# Refining a minibinder against a Nonomuraea polyketide cyclase

The target is a Nonomuraea protein of the polyketide cyclase / dehydrase and lipid transport family.

Target sequence, possibly a single domain: MYAYEHALDTTAPAAAVWARYAAVNDWTAWDTGLLQVDLEGPFEVGTEGTMTPAGQHTVRFRIVELVTNELFTDETVVAGMTLRFIHRLTETETGTRVVHRVEITGPGAEQIGPAVTSDVPEAMAALVKLAEES

Starting binder: MSIRELLVRLAEAEDEEEEEELIRELIELYYSKLIRALEEGESVDSVLDEVIAEVGEVGVDEEERERIVRAIEKSLIELASIIRRRPR

This is the structural model for those sequences.
Amino acid sequence: MYAYEHALDTTAPAAAVWARYAAVNDWTAWDTGLLQVDLEGPFEVGTEGTMTPAGQHTVRFRIVELVTNELFTDETVVAGMTLRFIHRLTETETGTRVVHRVEITGPGAEQIGPAVTSDVPEAMAALVKLAEES
Amino acid sequence: MSIRELLVRLAEAEDEEEEEELIRELIELYYSKLIRALEEGESVDSVLDEVIAEVGEVGVDEEERERIVRAIEKSLIELASIIRRRPR
Repeated sequence: MYAYEHALDTTAPAAAVWARYAAVNDWTAWDTGLLQVDLEGPFEVGTEGTMTPAGQHTVRFRIVELVTNELFTDETVVAGMTLRFIHRLTETETGTRVVHRVEITGPGAEQIGPAVTSDVPEAMAALVKLAEES
Repeated sequence: MSIRELLVRLAEAEDEEEEEELIRELIELYYSKLIRALEEGESVDSVLDEVIAEVGEVGVDEEERERIVRAIEKSLIELASIIRRRPR
């Protein structure tokens, strides 16, 4: 198993950050490695979607955990590996702590983990900037 | 074990379980090549061309060769879709 985690504090309230997660088609505004994201239904557990990284093939994902303003996880199964992208918000005295965690299981997880997670800190910085401007 | 050695072993495999394990090991070796290629700005296609060439050098019939190549290609294309490049 490969696991990666990054945390960032923001003055934005949790609901402002959550609004950016819930606007799935607009993830490309902060996750700049993506050209498009499309959710094929409501933002709730069980809904599937597609995303297309720049210059790559479209991949499918599924929402597997969701607690409004607190947590959501999407899951992708590719190449015999399961990738879980975990997004957690907790309130702080001055705003919100944002934690993004990636867990990869299956053959090759340790090999690919750094390449999958290389842009996480930059994407989180862009996310909180957008939430603070809301 | 090298990609060449695994391919020779795959050509000699006697059952499906051994074959599947050898294919899995091959795919993992190609993962390293794919990561390096993408970091250097190349596409998944350059690695797929290597797969076709290397499998084509092993003494298996055309149907078996196509099956092996397709299995490796599927995994490499899927993996390329989740590897992140530096933001522009």

All structures here are computer models, and their effects on binding are predicted rather than measured.

## The two contact helices

The first step is R84L. Near the end of the binder's helix 4, R84 forms salt bridges with target D31 and D119 and a backbone hydrogen bond with A115. The replacement is predicted to be severely damaging, and the complex cannot be modelled reliably. Leucine has no charge to offer the aspartates, which is the likely reason.

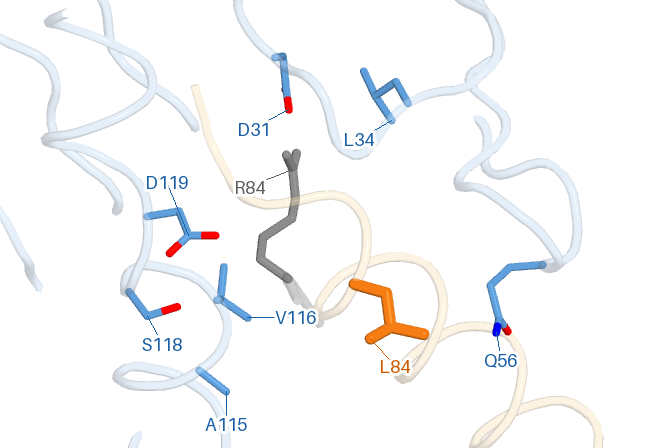
R84L near target D31, A115 and D119, with the old side chain gray, the new one orange and target residues blue. Only one of the repeated predictions is pictured each time, with dashes for its possible hydrogen bonds; the discussion ignores those that don't recur across predictions.

L79V shortens a helix 4 side chain that rests against target I112. The modelled interaction gets much stronger, and this variant becomes the baseline. V79 still meets I112, while binder E28 gains contact with target G108 and binder E78 with target A79. A smaller hydrophobic group may let both helices settle closer.

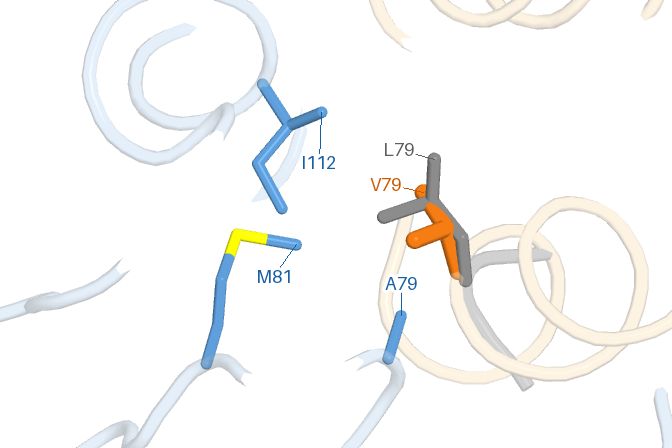
L79V beside target A79, M81 and I112.

The next step combines S32L and I83D. S32, in helix 2, hydrogen-bonds to target Q111, and I83 lies against target A115. The result is a far poorer predicted binder with no dependable placement. Losing the hydroxyl or putting a charge against a nonpolar residue could each be responsible.

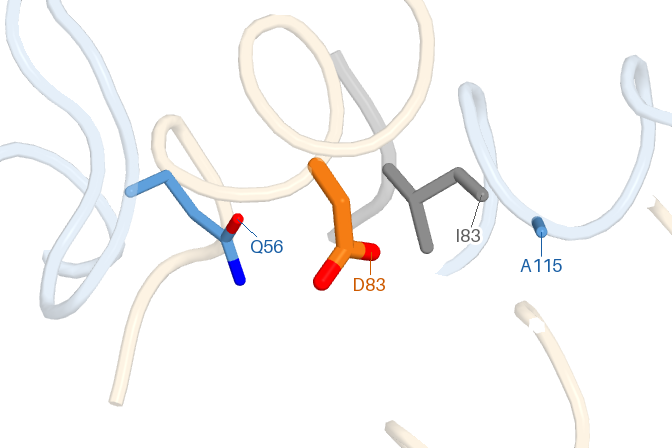
I83D near target Q56 and A115, with the variant overlaid on the earlier design's pose.

I35M and I77V alter the helix 2 residue touching target I112 and A115 and the helix 4 residue touching target H57. Predicted binding weakens sharply. M35 keeps only I112, V77 has no stable partner, and the hydrogen bonds from binder S81 and R84 to the target backbone disappear. The isoleucines' shape or reach probably helps seat the helices.

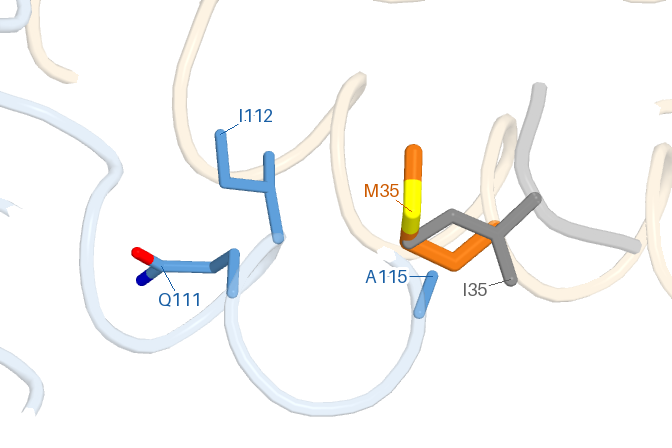
I35M beside target Q111, I112 and A115.

S32D changes the hydrogen-bond partner of target Q111, while A80I enlarges a residue that only grazes target Q56. Together they are predicted to be highly damaging. The binder shifts, neither new side chain makes substantial contact, and binder E28 and I35 lose target G108 and A115, respectively. The missing hydrogen bond, the added bulk or both may be the cause.

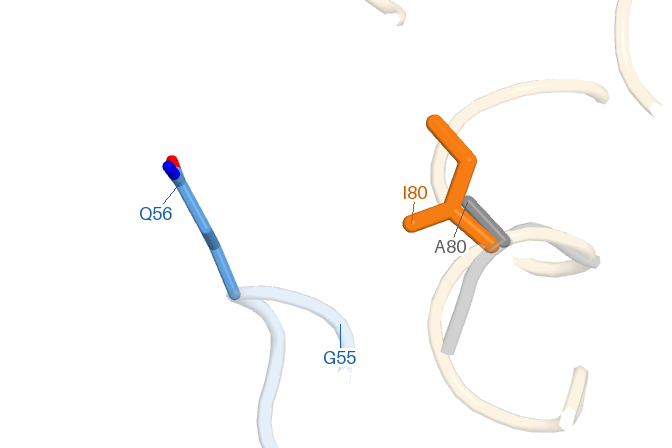
A80I near target G55 and Q56.

E28P, Y31W, R84E and P87N come together. Binder E28 touches target G108, and Y31 lies on M81, G108 and I112. R84 pairs with the target aspartates, and P87 brushes target E122. The variant is a poorer predicted binder. In a shifted pose, the P28 backbone hydrogen-bonds to Q111, W31 trades I112 for Q111, and E84 and N87 make only glancing contact. Reversing the charge near the aspartates is a plausible cost, though it is not isolated.

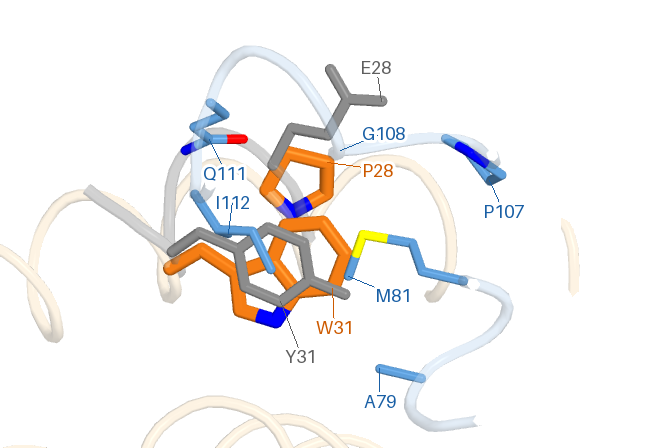
Y31W and E28P near target M81, P107, G108, Q111 and I112.

Another step introduces I35Y, S81Q, I82V and R84N. Binder I35 contacts target I112 and A115, S81 hydrogen-bonds to the backbone of target H57, I82 sits against target V78, L83 and V116, and R84 supplies the salt bridges. The modelled interaction becomes much weaker, with no trustworthy arrangement. Crowding at 35 or 81 and the lost charge at 84 are all candidate explanations.

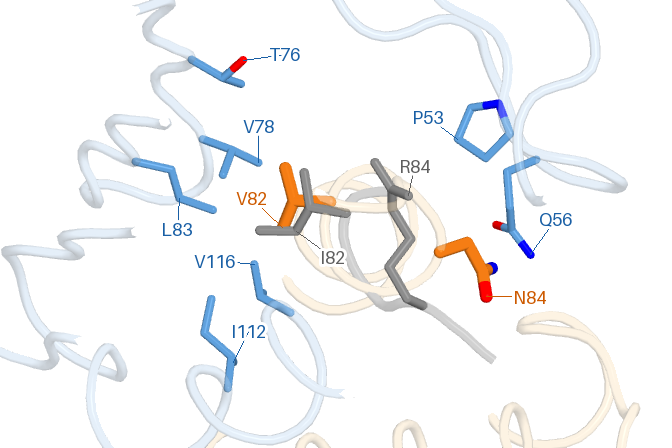
I82V and R84N near target Q56, V78, L83 and V116.

E28V and S81A replace the glutamate beside target G108 and the serine bonded to target H57. The pair is predicted to be advantageous and joins the baseline. V28 spreads across target P107, G108 and Q111, while A81 lightly touches target P53, Q56, H57 and V59. A compact nonpolar group may suit the proline-glycine loop better than a carboxylate, although either replacement could account for the gain. The serine's hydrogen bond appears dispensable here.

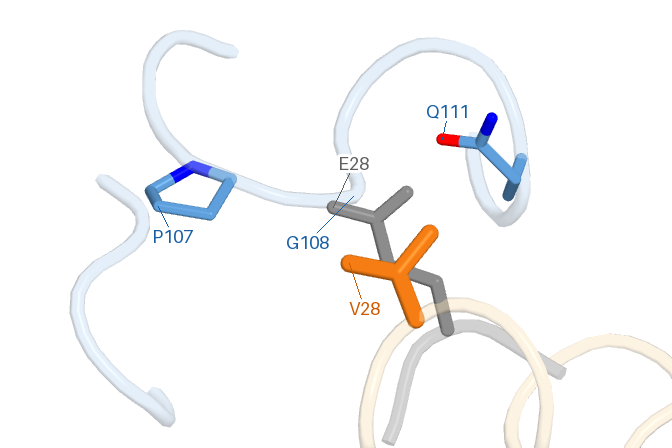
E28V beside target P107, G108 and Q111.

## The C-terminal tail and its neighbors

R86G and R88H change tail arginines that have no lasting target contact. They are predicted to be tolerated, with no net gain, so the baseline stays. The pose nevertheless changes. H88 nestles among target W27, W30, D31, M51, D74 and F85, hydrogen-bonding to D74 and, through backbone, to D31 and H87. G86 skims target D31, F85 and V116. Binder R84 loses its D31 salt bridge and its backbone bonds to A115 and S118, which may cancel what the tail gains.

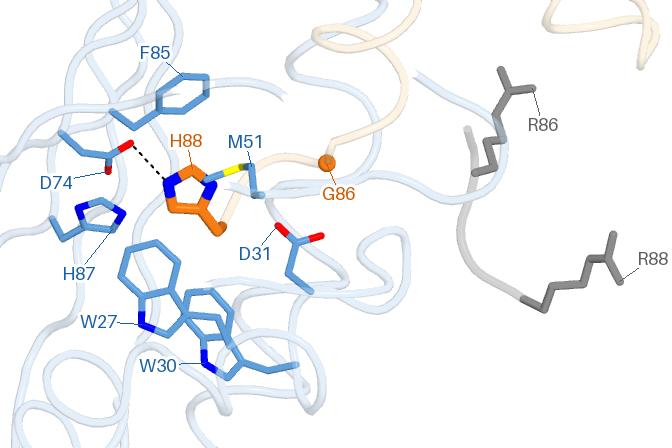
R88H and R86G near target W27, W30, D31, M51, D74, F85 and H87, with the old binder overlaid on the new pose.

R88H is then tried alone on the same unengaged tail. Predicted binding is essentially unchanged, and the replacement is not kept. H88 finds no stable partner, suggesting that it needs the flexibility or small size of glycine at 86 to reach the pocket.

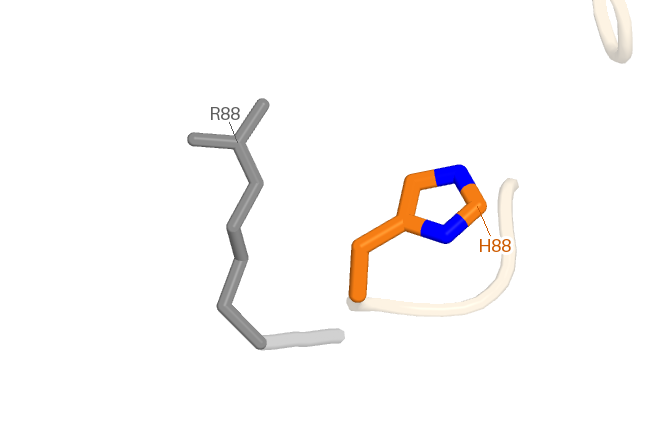
R88H, with the old binder overlaid on the new pose and no target residue close enough to show.

Y31K, I82V, R84E and P87Y follow. Binder Y31 covers target M81, G108 and I112, while I82 contacts V59, V78, L83 and V116. R84 pairs with target D31 and D119, and P87 grazes E122. This combination is predicted to be very damaging, and no convincing complex emerges. Lysine on a nonpolar patch and glutamate near aspartates are both chemically unpromising.

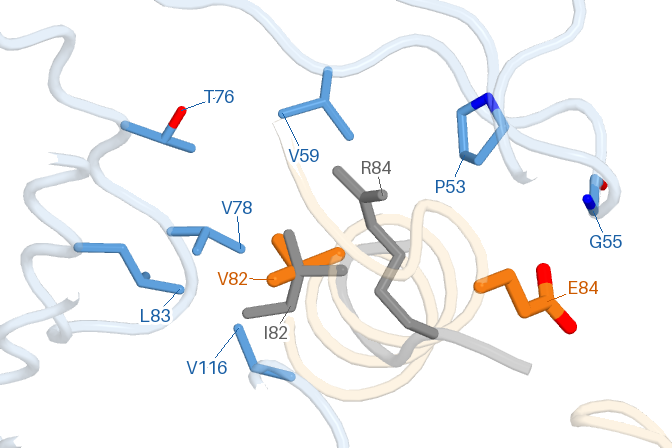
R84E and I82V near target P53, V59, V78, L83 and V116.

The next step brings I82V, R85G, R86G and R88H. It trims the isoleucine in the hydrophobic patch around target V78 and removes arginines that lack stable partners. The result is a better predicted binder and the new baseline.

V82 retains target V78 and L83, and both glycines make only light contact. H88 lies against target W27, D31, M51 and F85, again hydrogen-bonding to D74, D31 and H87. Binder P87 gains target V120. Binder I35 loses target I112, and R84 gives up its D31 salt bridge and A115 bond while gaining Q56. Since R86G with R88H was neutral, the gain depends on adding I82V, R85G or both, perhaps because the tail enters with less strain.

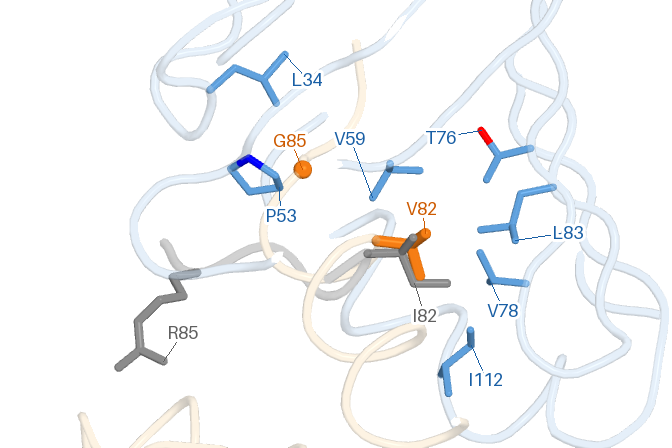
I82V and R85G near target L34, P53, V59, V78 and L83.

## Along helix 4 and across to helix 2

E78L replaces a binder glutamate that rests on target V78 and hydrogen-bonds to the backbone of target A79. The modelled interaction gets weaker. L78 keeps the V78 contact but cannot form the hydrogen bond, which probably explains the decline.

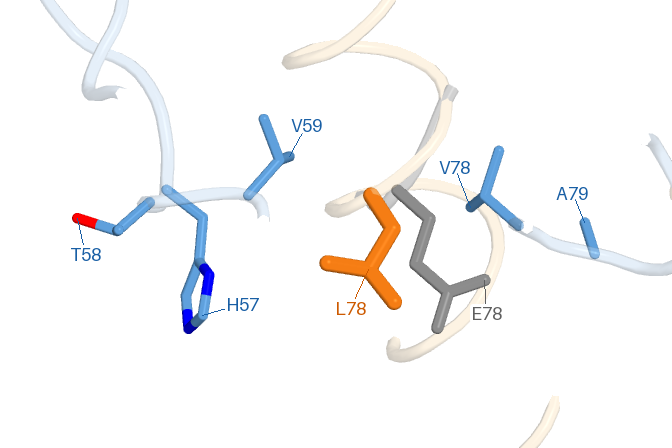
E78L near target H57, V59, V78 and A79.

S75T and E78N change that glutamate again, along with a serine at the fringe of target A79. The variant is a much poorer predicted binder. T75 remains peripheral, while N78 loses the hydrogen bond and scarcely reaches target V78. Binder V79 also loses target I112. Asparagine may be too short for glutamate's job, though S75T could contribute.

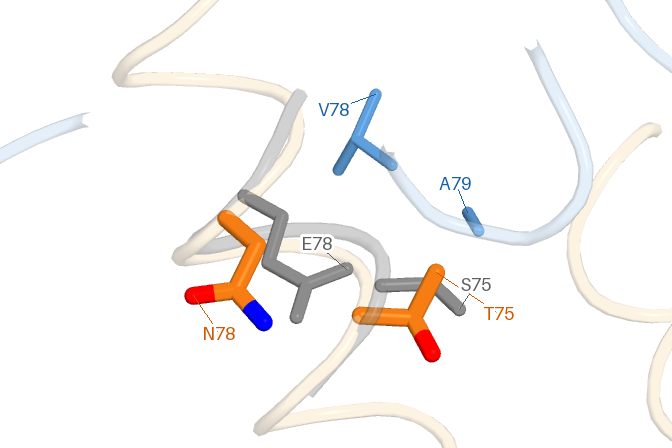
E78N and S75T beside target V78 and A79.

L38S removes a marginal helix 2 contact with target Q56, and V82W enlarges the residue on target V78 and L83. The predicted damage is large. S38 has no stable partner, whereas W82 extends to target M51, V59, T76 and F85 as well. More contact need not mean a better fit: the ring may crowd the pocket shared with binder H88, or serine may undermine the binder's own packing.

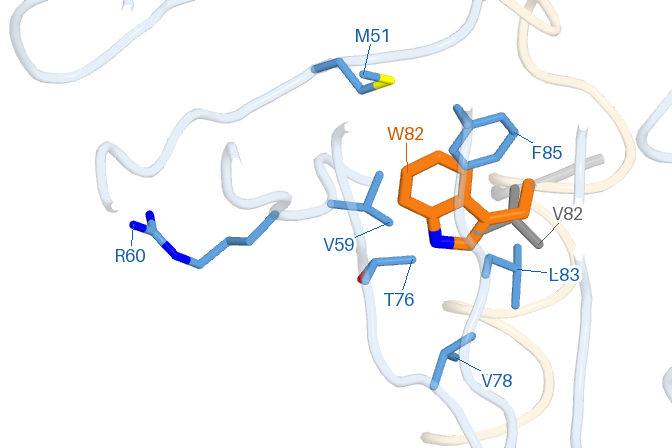
V82W among target M51, V59, T76, V78, L83 and F85.

A80V and I83G alter the binder's light contact with target Q56 and its packing against target A115. Modelled binding falls steeply, and the binder's position becomes uncertain. Glycine removes the hydrophobic side chain and may loosen the helix, while valine adds bulk at 80.

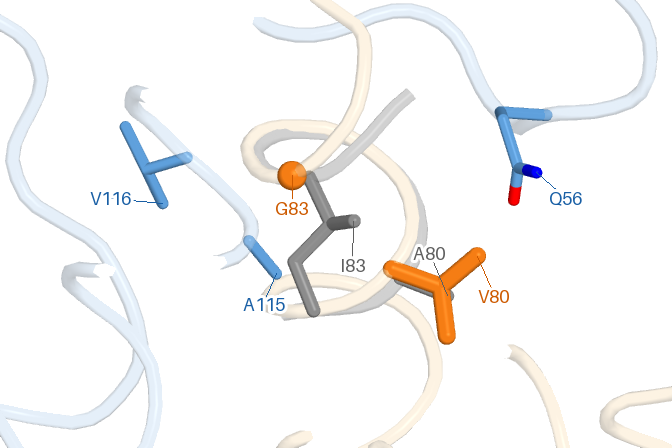
I83G and A80V near target Q56, A115 and V116.

R24N changes a helix 2 residue with no persistent target contact in the baseline. It is predicted to be tolerated but brings no benefit and is not kept. N24 is also unengaged, consistent with a position outside the interface.

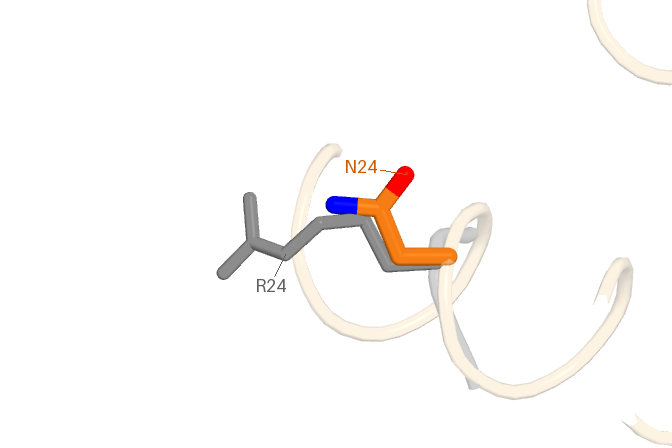
R24N, with no target residue close enough to show.

Y31H, E78F, I83W and G85R are made together. Binder Y31 lies on target M81, G108 and I112, E78 bonds to target A79, I83 meets target A115, and G85 skims target D31, L34 and P53. The modelled interaction is far weaker, without a credible docking position. A smaller ring at 31, the lost hydrogen bond at 78 and bulk at 83 or 85 could all contribute.

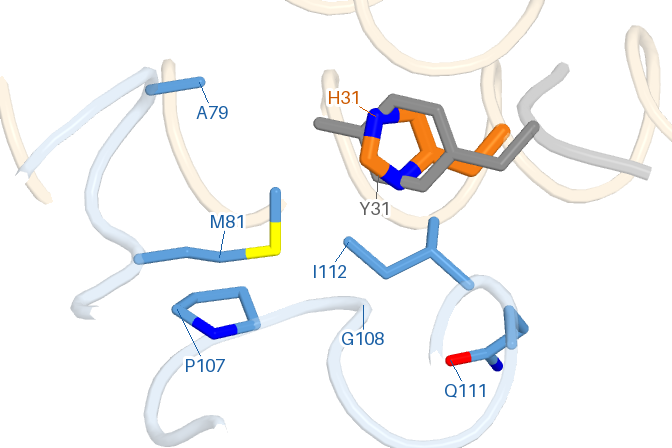
Y31H near target M81, G108, Q111 and I112.

Y31V, I83P, G86M and P87Q revisit the binder tyrosine on target M81 and the isoleucine on target A115. They also change G86, which brushes target D31, F85 and V116, and P87, which rests on target D119, V120 and A123. The set is predicted to be severely damaging, and the model cannot settle on a complex. Proline may break helix 4, valine offers less surface than tyrosine, and methionine may obstruct the tail.

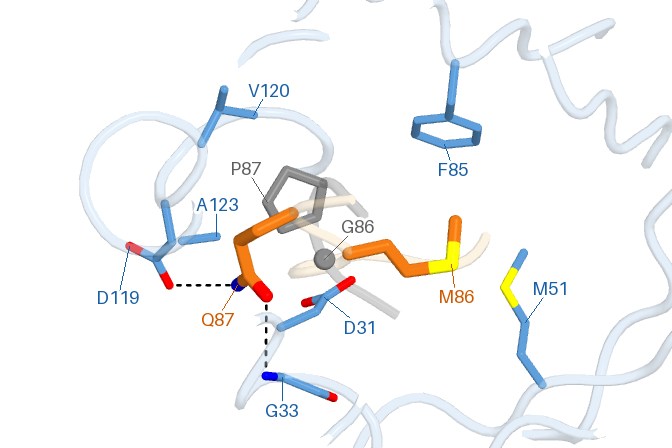
P87Q and G86M near target D31, F85, D119, V120 and A123.

## What this target wants

The best design carries E28V, L79V, S81A, I82V, R85G, R86G and R88H. It is a far better predicted binder than the start, with a confidently modelled interface.

Final binder: MSIRELLVRLAEAEDEEEEEELIRELIVLYYSKLIRALEEGESVDSVLDEVIAEVGEVGVDEEERERIVRAIEKSLIEVAAVIRGGPH

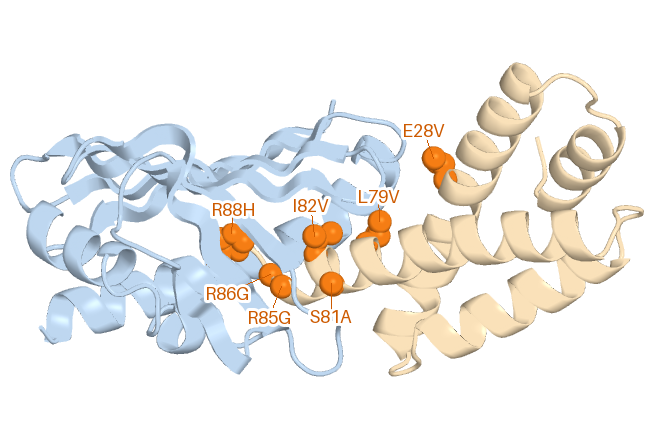
The final complex, with the target pale blue, the binder pale orange and side chains that differ from the start as orange spheres.

The predictions favor compact hydrophobic contacts along both helices. Valine at binder position 79, against target I112, has the clearest individual support. V28 on the target's P107–G108 loop, A81, and V82 on target V78 and L83 succeed as parts of combinations. Binder Y31 on target M81, I35 and I83 on A115, and I77 on H57 are best retained, although their replacements are only tested alongside others.

The favored polar contacts are specific. Binder position 78 appears to need a long side chain that can hydrogen-bond to the backbone of target A79, as glutamate does. Arginine remains the safest choice at 84, although its salt bridges give way in the final design. In the tail, the models favor glycines at 85 and 86, proline against target V120, and a terminal histidine in the partly aromatic pocket beside target D74.

They argue for avoiding large rings at 82 and 83, charge or helix breakers at 83, extra bulk at 80, and acidic residues at 84, though these warnings all come from combined replacements.